The target was a bacterial spermidine synthase-like protein. Its binding site combined a largely hydrophobic patch, bordered by an exposed loop and several acidic side chains, with a neighbouring region rich in arginine.

Target sequence: MSSASTWFEIPSPFETAPGSVLLADPPKANVRKLREMLLDGSYPKPFVIDDGELLTLFFNIRLTQSVMRIDKPTALALRYTRKMMSFLLFNPSPRQIGLIGMGGGSLVKFCHEHLPSAHLTAIEIDPDVIAFRDVFMIPPDGPRLKVMQTDGAEFLARADSEFDVLLVDAFDKIGVAPALASRDFFETAFARLSSKGQFIINLAGDKRRFRGLIGEVSEVFDGRVIVVPVRGDGNSVLLAFKETRFVPNWRKIHLQAKALKETFDLDFPDYAKKIENAAKQ

Starting minibinder, 93 residues: MSKKEKKEERKKRRKERREEAERIIKKFMKNAKELFEKYLRELGEIYEEYERGGLSDEEFEKEVQKNFFKNISQFYLLLAKALALLNEIPDGD

Computed backbone of the complex, before any changes:
């Protein structure tokens, strides 16, 4: 490990998660003390467990942020991340994608690998999460990818770009950042979308928990909101559409879902069915 | 394929998904049970040491808390792994 590394590896102190733990501390840190802090729950930063099968990013021992399969680093391991790709049903070739809340980079990596015409801007506020960028095999910055350490609400307030898709995966990871749950944020997001743009939020929980937030997004998007549960995950995904007089053509969407299934190993036909059902409620 | 063959293929795939989920859950439950049994044994050892006068009141409270946090941390890791594996099972009907 180089002296310039922002993280280092120790043997896992956890019997039920054997392997390694990756820590965003200097390599000269007191390993015995860090080990004790992990075991007693006082370790104050995000950390990664490498168990030989999965890399798991934790905000703390009780809160998993991201999961990556070591043998499939660009695959979407968690169901909500797969459902969030539903924007492809309505626009299969977006050009500008903004991602607020990067974590272990599941959404970033998938879009970068599978959407070669898309330009990605990924926003992460926590430098200790960004320290694991290379661990999660998030590509370096380049022509189609920019990773920025900044507040997502402040970024959108100052952004000059229009986005075809804005993805938000920053709710209930360590709590709800008030700025990302505000009316001002939703209005700013609306303004930063292109005329046919989509705004997509991972609601880390059941839609009933987020009734007030959903209502505010709906007012901003003039009712063009669909909230879809993620089966087996406990999350919901909110889809909002900027296009005025947006009327889904469900026959066309189901045909698109079949085409997308042939291109991606994701169950777009099921997603289209669930979205249609949710839209009709 | 005939309609009968398509129906039987769907039924077979649903059975396979159910069986995989059952294997994941059974492994989690077995590991969680072993973890809980270990926690109880360790807690009992702490109580026995305290009864023998080998721990002050303050030391006893610290050891109980340390044992609890160690156990709950290990449980959350088992749960995180199981949930990640369950998430990999295809979610189609």
């Amino acid at each position: 490990m180089s002296s310039a590394s922002t993280w280092f590896e120790i043997p896992s102190p956890f019997e039920t998660a054997p392997g390694s733990v990756l820590l965003a501390d200097p390599p000269k840190a007191n390993v015995r003390k860090l080990r004790e802090m992990l075991l007693d729950g006082s370790y104050p930063k995000p950390f990664v467990i490498d168990d030989g099968e999965l890399l798991t990013l934790f905000f703390n021992i009780r809160l998993t942020q991201s999961v990556m399969r070591i043998d499939k680093p660009t695959a979407l391991a968690l169901r909500y991340t797969r459902k969030m790709m539903s924007f492809l049903l309505f626009n299969p070739s977006p050009r500008q994608i903004g991602l607020i809340g990067m974590g272990g980079g599941s959404l970033v990596k998938f879009c970068h690998e599978h959407l070669p015409s898309a330009h990605l801007t990924a926003i992460e506020i926590d430098p200790d999460v960004i320290a694991f960028r290379d661990v999660f095999m998030i590509p370096p910055d380049g022509p189609r990818l920019k990773v920025m350490q900044t507040d997502g609400a402040e970024f959108l307030a100052r952004a000059d770009s229009e986005f075809d898709v804005l993805l938000v995966d920053a709710f209930d990871k360590i709590g709800v950042a008030p700025a990302l749950a505000s009316r001002d944020f939703f209005e700013t997001a609306f303004a930063r979308l292109s005329s046919k743009g989509q705004f997509i939020i991972n609601l880390a929980g059941d839609k009933r928990r987020f009734r007030g937030l959903i209502g505010e997004v709906s007012e901003v998007f003039d009712g063009r909101v669909i909230v879809v549960p993620v089966r087996g995950d406990g999350n919901s995904v909110l889809l909002a559409f900027k296009e005025t007089r947006f009327v889904p053509n469900w026959r066309k969407i189901h045909l698109q879902a079949k085409a997308l299934k042939e291109t991606f190993d994701l169950d777009f036909p099921d997603y289209a069915k669930k979205i249609e059902n949710a839209a009709k409620q | 394929m005939s309609k009968k063959e398509k129906k039987e293929e769907r039924k077979k795939r649903r059975k396979e998904r159910r069986e995989e989920a059952e294997r994941i859950i059974k492994k989690f439950m077995k590991n969680a049970k072993e973890l809980f049994e270990k926690y109880l044994r360790e807690l009992g050892e702490i109580y026995e040491e305290y009864e023998r006068g080998g721990l002050s009141d303050e030391e006893f409270e610290k050891e109980v808390q340390k044992n609890f946090f160690k156990n709950i941390s290990q449980f959350y890791l088992l749960l995180a792994k199981a949930l990640a594996l369950l998430n990999e099972i295809p979610d189609g009907d």

The binder's second helix lay across the site, its first helix reached the target's Glu15 and Thr16, and its C-terminal loop ran past the target's Arg79. All structures and outcomes here were computed, and nothing was measured in a laboratory. Each trial edited the best design so far, called the template.

Trial 1, L77A in the second helix, was predicted to bind better. The leucine had packed against the target's Phe14, Ala17, Ile49, Phe58 and Ile61, whereas alanine only grazed that surface. However, binder Ser73 gained packing and a backbone-directed hydrogen bond with target Leu39, and binder Tyr76 reached target Ile61. The smaller side chain may have let the helix settle more comfortably. This variant became the template.

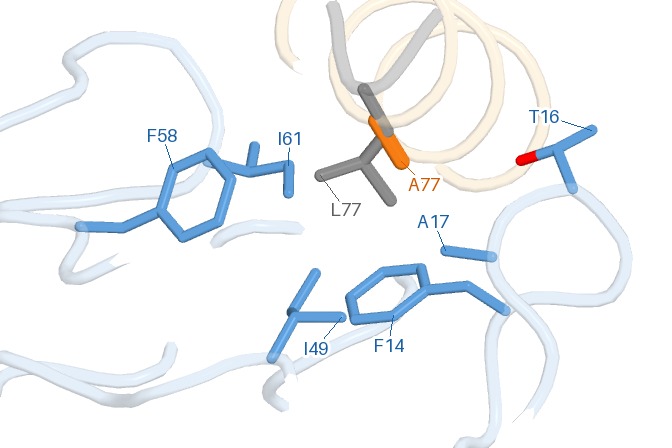
L77A, with the old side chain in gray, the new one in orange, and target residues including Phe14, Phe58 and Ile61 in blue. The close-ups each come from a single predicted structure, whose polar contacts are dashed; the text counts only contacts that most of the models share.

Trial 2 made S73I, one turn earlier, and the design was predicted to bind worse. Isoleucine met the target's Phe14 and Phe47 but had no hydroxyl to bond with the Leu39 backbone. The binder shifted, and its Tyr76 lost contact with target Ile61 and Arg62. Both the added bulk and the missing hydrogen bond were plausible causes, and serine stayed.

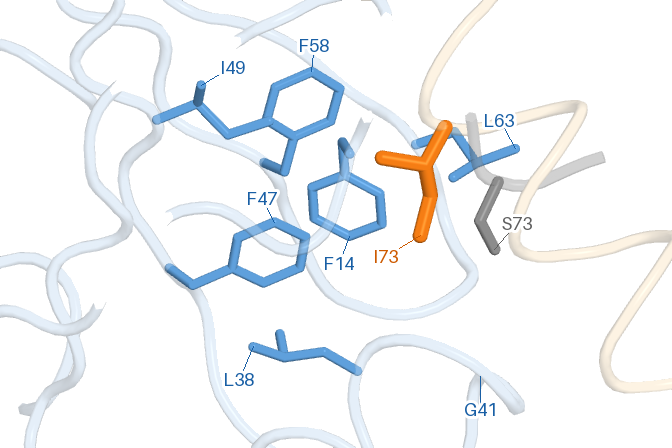
S73I among target residues including Phe14, Phe47 and Phe58.

Trial 3 paired K38Y in the first helix with F69I in the second, a combination predicted to bind worse. Tyrosine gave up the lysine's salt bridge to target Glu15, while isoleucine still rested against target Asp40. Binder Ser73 also lost its packing with target Ile61. The broken charge pair was a likely cost, but neither edit was tested alone, and both were dropped.

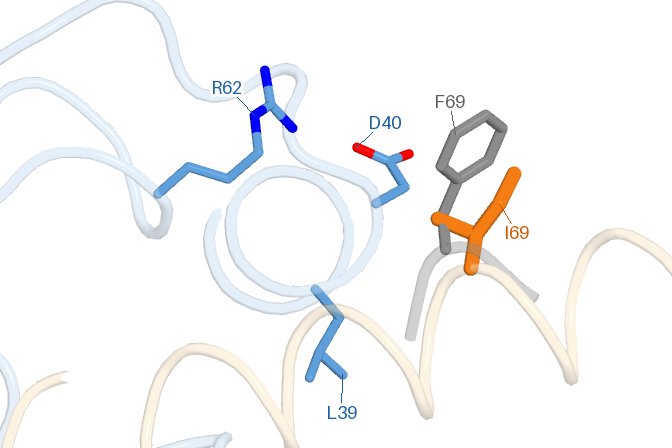
F69I beside the target's Leu39, Asp40 and Arg62.

With Y76F and N87S, both in the second helix, trial 4 was predicted to bind about as well as the template. Phenylalanine kept the contacts with target Ile61 and Arg62, suggesting that the tyrosine hydroxyl added little. Serine, like asparagine, touched target Leu78 and formed hydrogen bonds to the nearby target backbone. Neither edit was kept.

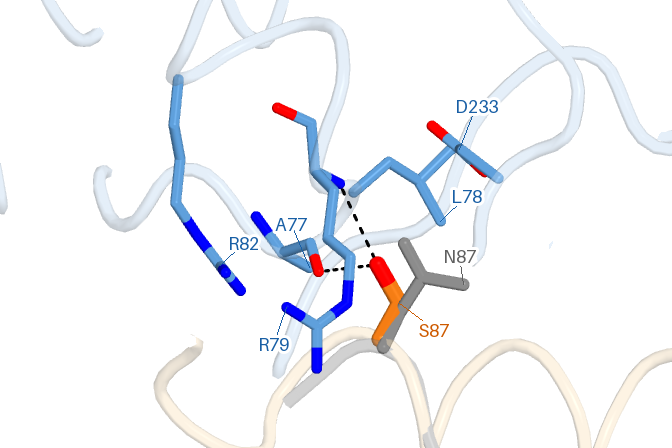
N87S with the target's Ala77, Leu78, Arg79 and Arg82.

Trial 5 combined A77E with D91W in the C-terminal loop and was predicted to bind far worse. The binder could not be placed reliably, so there were no new contacts to interpret. Glutamate may have put a charge against hydrophobic surface, and tryptophan could not preserve the aspartate's salt bridge to target Arg79. Either could have contributed, and the pair was discarded.

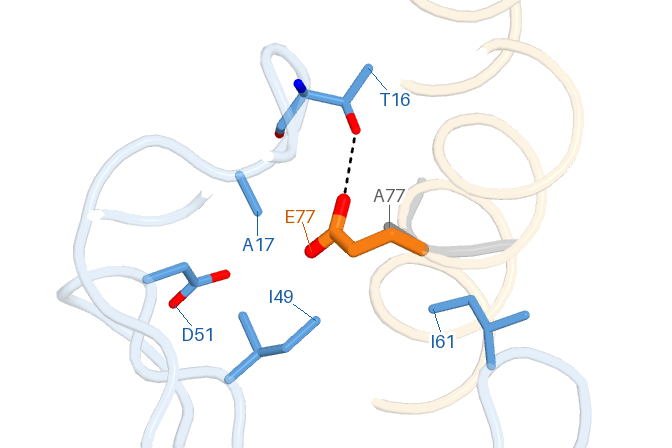
A77E with target residues including Ala17, Ile49, Asp51 and Ile61.

After L85A, late in the second helix, the design in trial 6 was predicted to bind far worse. Leucine had only brushed target Glu53, and alanine made no lasting contact. Nearby, binder Ala84 lost target Val67, and the backbone of binder Asn87 lost its hydrogen bond to target Arg79. The leucine's direct contact did not explain so large a drop, so it may have supported the binder's own shape. It was retained.

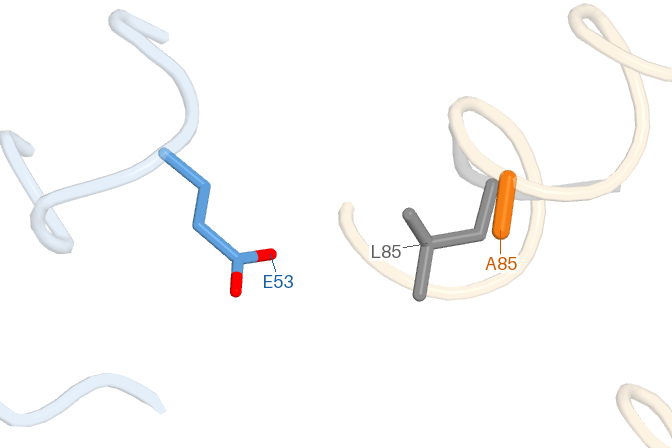
L85A near the target's Glu53.

The F69D variant of trial 7 was predicted to bind better. Both side chains lay against target Asp40, so the contacts did not explain the gain, especially as two acids would ordinarily repel. One possibility was that a polar residue suited this edge of the interface better than an aromatic ring. The edit joined the template.

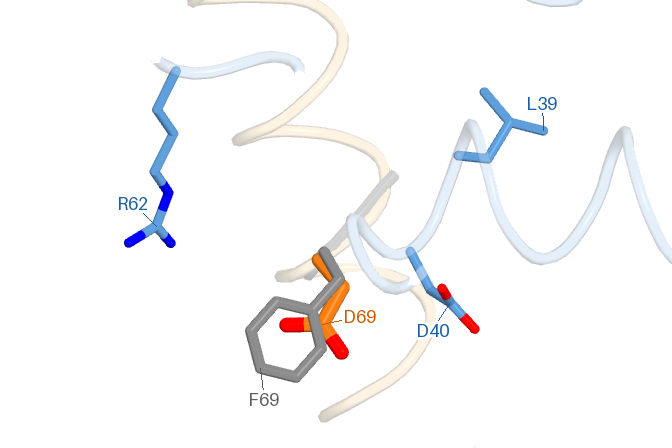
F69D alongside the target's Leu39, Asp40 and Arg62.

Trial 8, N87R, was predicted to bind worse. Arginine formed a salt bridge with target Asp233, but lost the asparagine's packing against target Leu78 and Arg79, its bond to the Arg79 backbone and its main-chain bond to target Arg82. The new charge pair apparently did not repay those losses, and asparagine stayed.

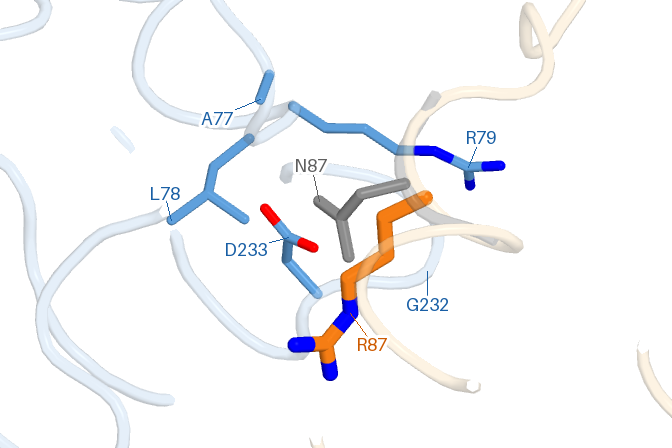
N87R with the target's Leu78, Arg79 and Asp233.

Trial 9 introduced Q74N and A84I in the second helix, and the result was predicted to bind better. Asparagine preserved the glutamine's hydrogen bonds to target Glu15 and Thr16. Where alanine had touched only target Val67, isoleucine also reached Leu54 and Thr56 on the target's strands. Binder Ala77 and Glu88 gained packing as well. A fuller fit against the strands was a reasonable explanation, although neither edit could be credited alone. Both were carried forward.

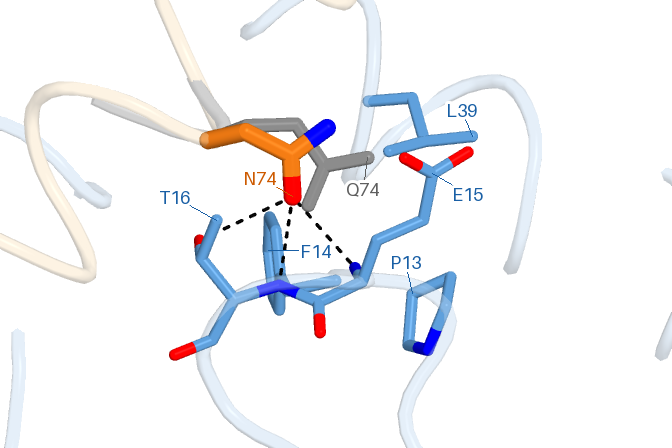
Q74N beside the target's Phe14, Glu15 and Thr16.

Predicted binding was essentially unchanged by A77V in trial 10. Valine kept the alanine's contacts with target Phe14 and Ile61 and added Ala17 and Ile49, while binder Ser73 lost its contact with Phe14. The position seemed to have room for valine, though leucine had been less favorable in the starting design. The template kept alanine.

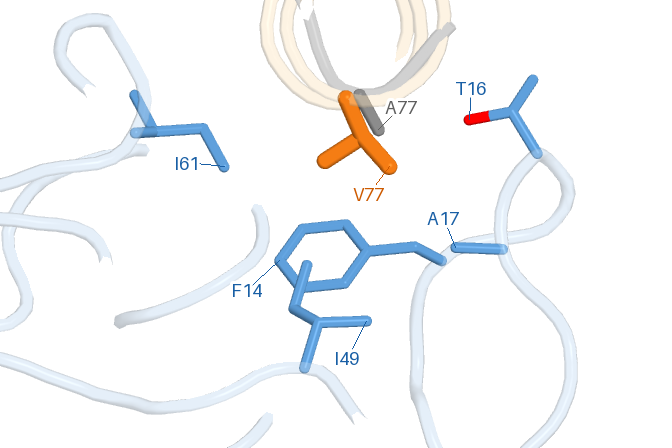
A77V among the target's Phe14, Ala17, Ile49 and Ile61.

Trial 11, K70Q in the second helix, was predicted to bind much like the template. Lysine had only skimmed target Glu15 and Leu39, and glutamine settled against Leu39. Neither that contact nor the positive charge appeared to matter much, and the edit was left out.

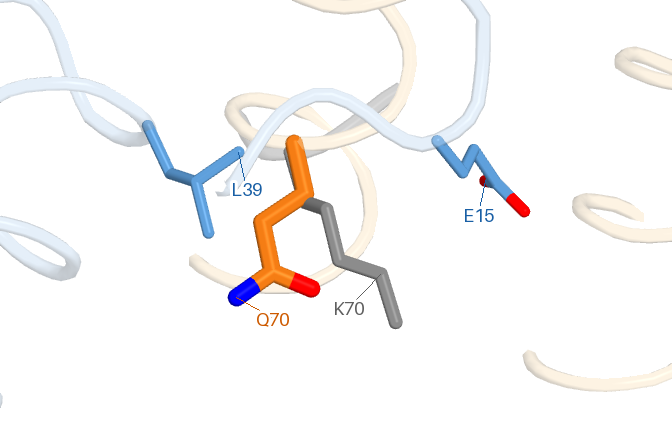
K70Q near the target's Glu15 and Leu39.

In trial 12, D91Q was predicted to bind neither better nor worse. Aspartate had formed salt bridges with target Arg79 and Arg82 and a hydrogen bond with target Tyr271. Glutamine instead lay against the target's Arg79 and Arg231 and bonded to the latter's backbone. The binder's loop seemed able to exchange one set of polar contacts for another. Aspartate remained.

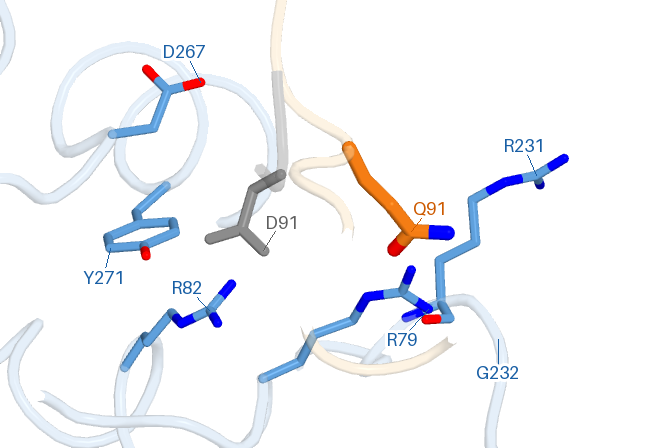
D91Q with the target's Arg79, Arg82, Arg231 and Tyr271.

N87D left predicted binding about the same in trial 13. Aspartate, close to asparagine in shape, kept its contacts and added a salt bridge to target Arg79, but also sat near the negative charge of target Asp233. Attraction and repulsion may have cancelled, and the edit was not adopted.

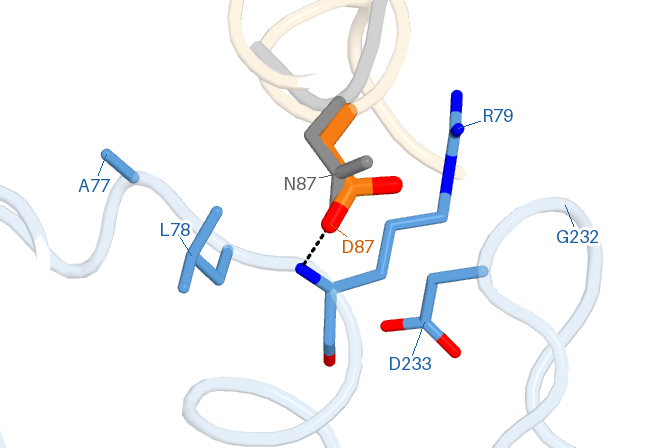
N87D near the target's Leu78, Arg79 and Asp233.

Trial 14 tested N87S alone, and it was predicted to bind on a par with the template. Serine lost the packing against target Arg79 but kept the hydrogen bonds to that residue's backbone and to target Arg82, adding one to target Asp233. This fitted a preference for short polar side chains here. The template did not change.

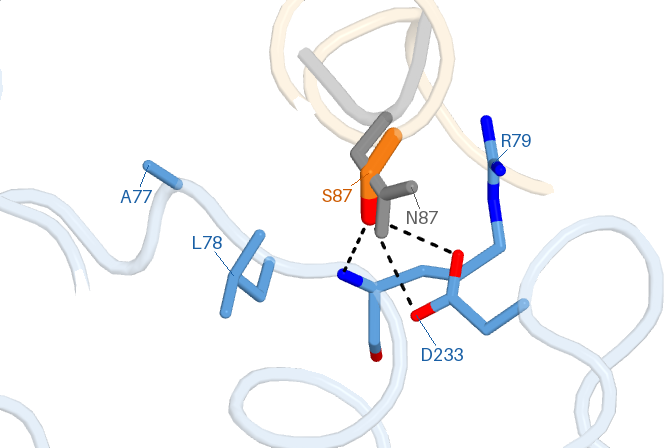
N87S beside the target's Ala77, Leu78, Arg79 and Asp233.

With I84T, trial 15 was predicted to bind about equally well. Threonine held on to target Leu54 and Val67 but lost Thr56. Like isoleucine, it branches close to the backbone, which may have preserved enough of the fit. Isoleucine was kept.

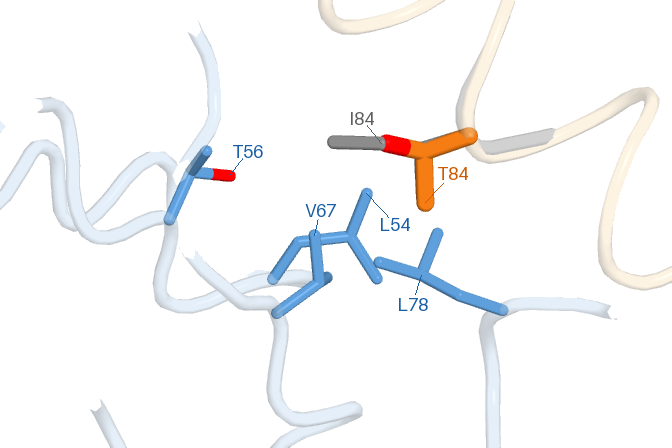
I84T with the target's Leu54, Thr56 and Val67.

Trial 16, I72L in the second helix, made no appreciable difference to predicted binding. Isoleucine had made only glancing contact with target Arg62, and leucine had no consistent partner. The position appeared peripheral to the interface, and the edit was set aside.

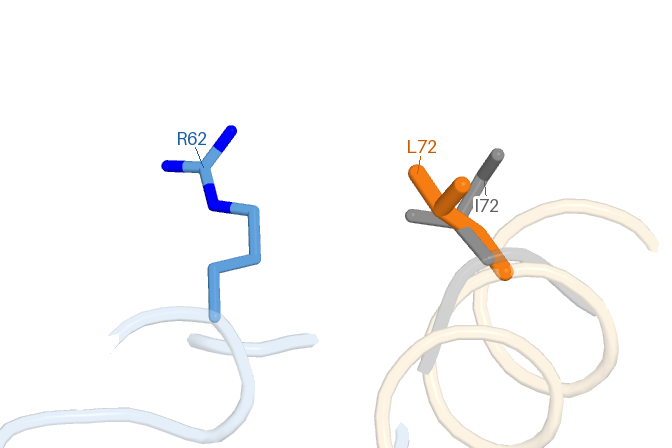
I72L near the target's Arg62.

The D69N variant of trial 17 was predicted to bind about the same as the template. Asparagine rested against target Asp40 just as aspartate had, suggesting that the earlier gain at this position did not depend on negative charge. Aspartate stayed.

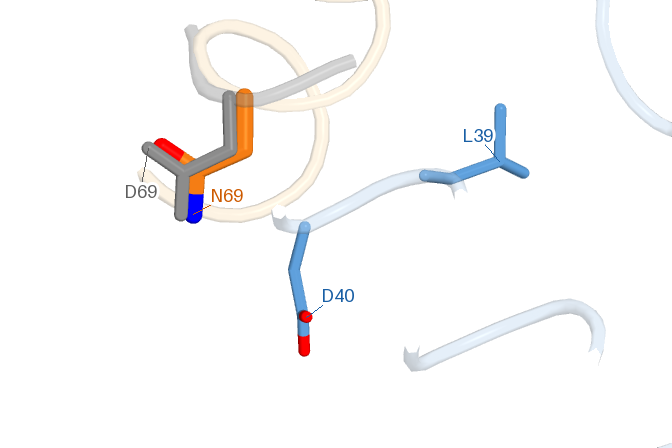
D69N beside the target's Leu39 and Asp40.

The best design overall was the template from trial 9, carrying F69D, Q74N, L77A and A84I. It was predicted to bind far better than the starting design, and its interface was modelled with confidence.

Final sequence: MSKKEKKEERKKRRKERREEAERIIKKFMKNAKELFEKYLRELGEIYEEYERGGLSDEEFEKEVQKNFDKNISNFYALLAKALILLNEIPDGD

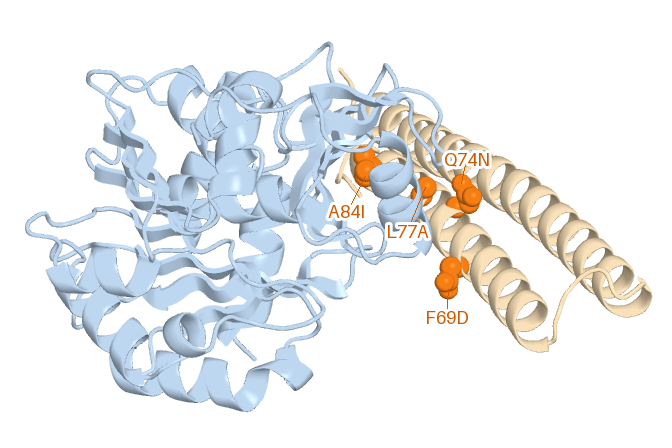
The whole final complex, with the target in pale blue, the binder in pale orange and the side chains that differ from the start as orange spheres.

Taken together, the predictions favored a helix that presented small side chains to the target's Phe14 and Ile61. That meant alanine or valine at binder position 77, and serine at 73, where it could bond to the backbone of target Leu39. Around them, the favored designs had an aromatic ring at 76, an amide at 74 bonding to target Glu15 and Thr16, and isoleucine or threonine at 84 against the target's strands. Short polar residues suited binder positions 69 (aspartate or asparagine) and 87 (asparagine, aspartate or serine). Binder Leu85 was worth preserving despite its slight contact, whereas positions 70, 72 and 91 each tolerated a modest substitution. The best model also retained salt bridges from binder Lys38 to target Glu15, binder Lys81 to target Asp51 and Glu53, and binder Glu88 to target Arg69, though none was tested in isolation.

The predictions disfavored isoleucine at binder position 73, leucine at 77, phenylalanine at 69, arginine at 87 and alanine at 85. They also argued against K38Y with F69I and, strongly, A77E with D91W, although those edits were judged only as pairs.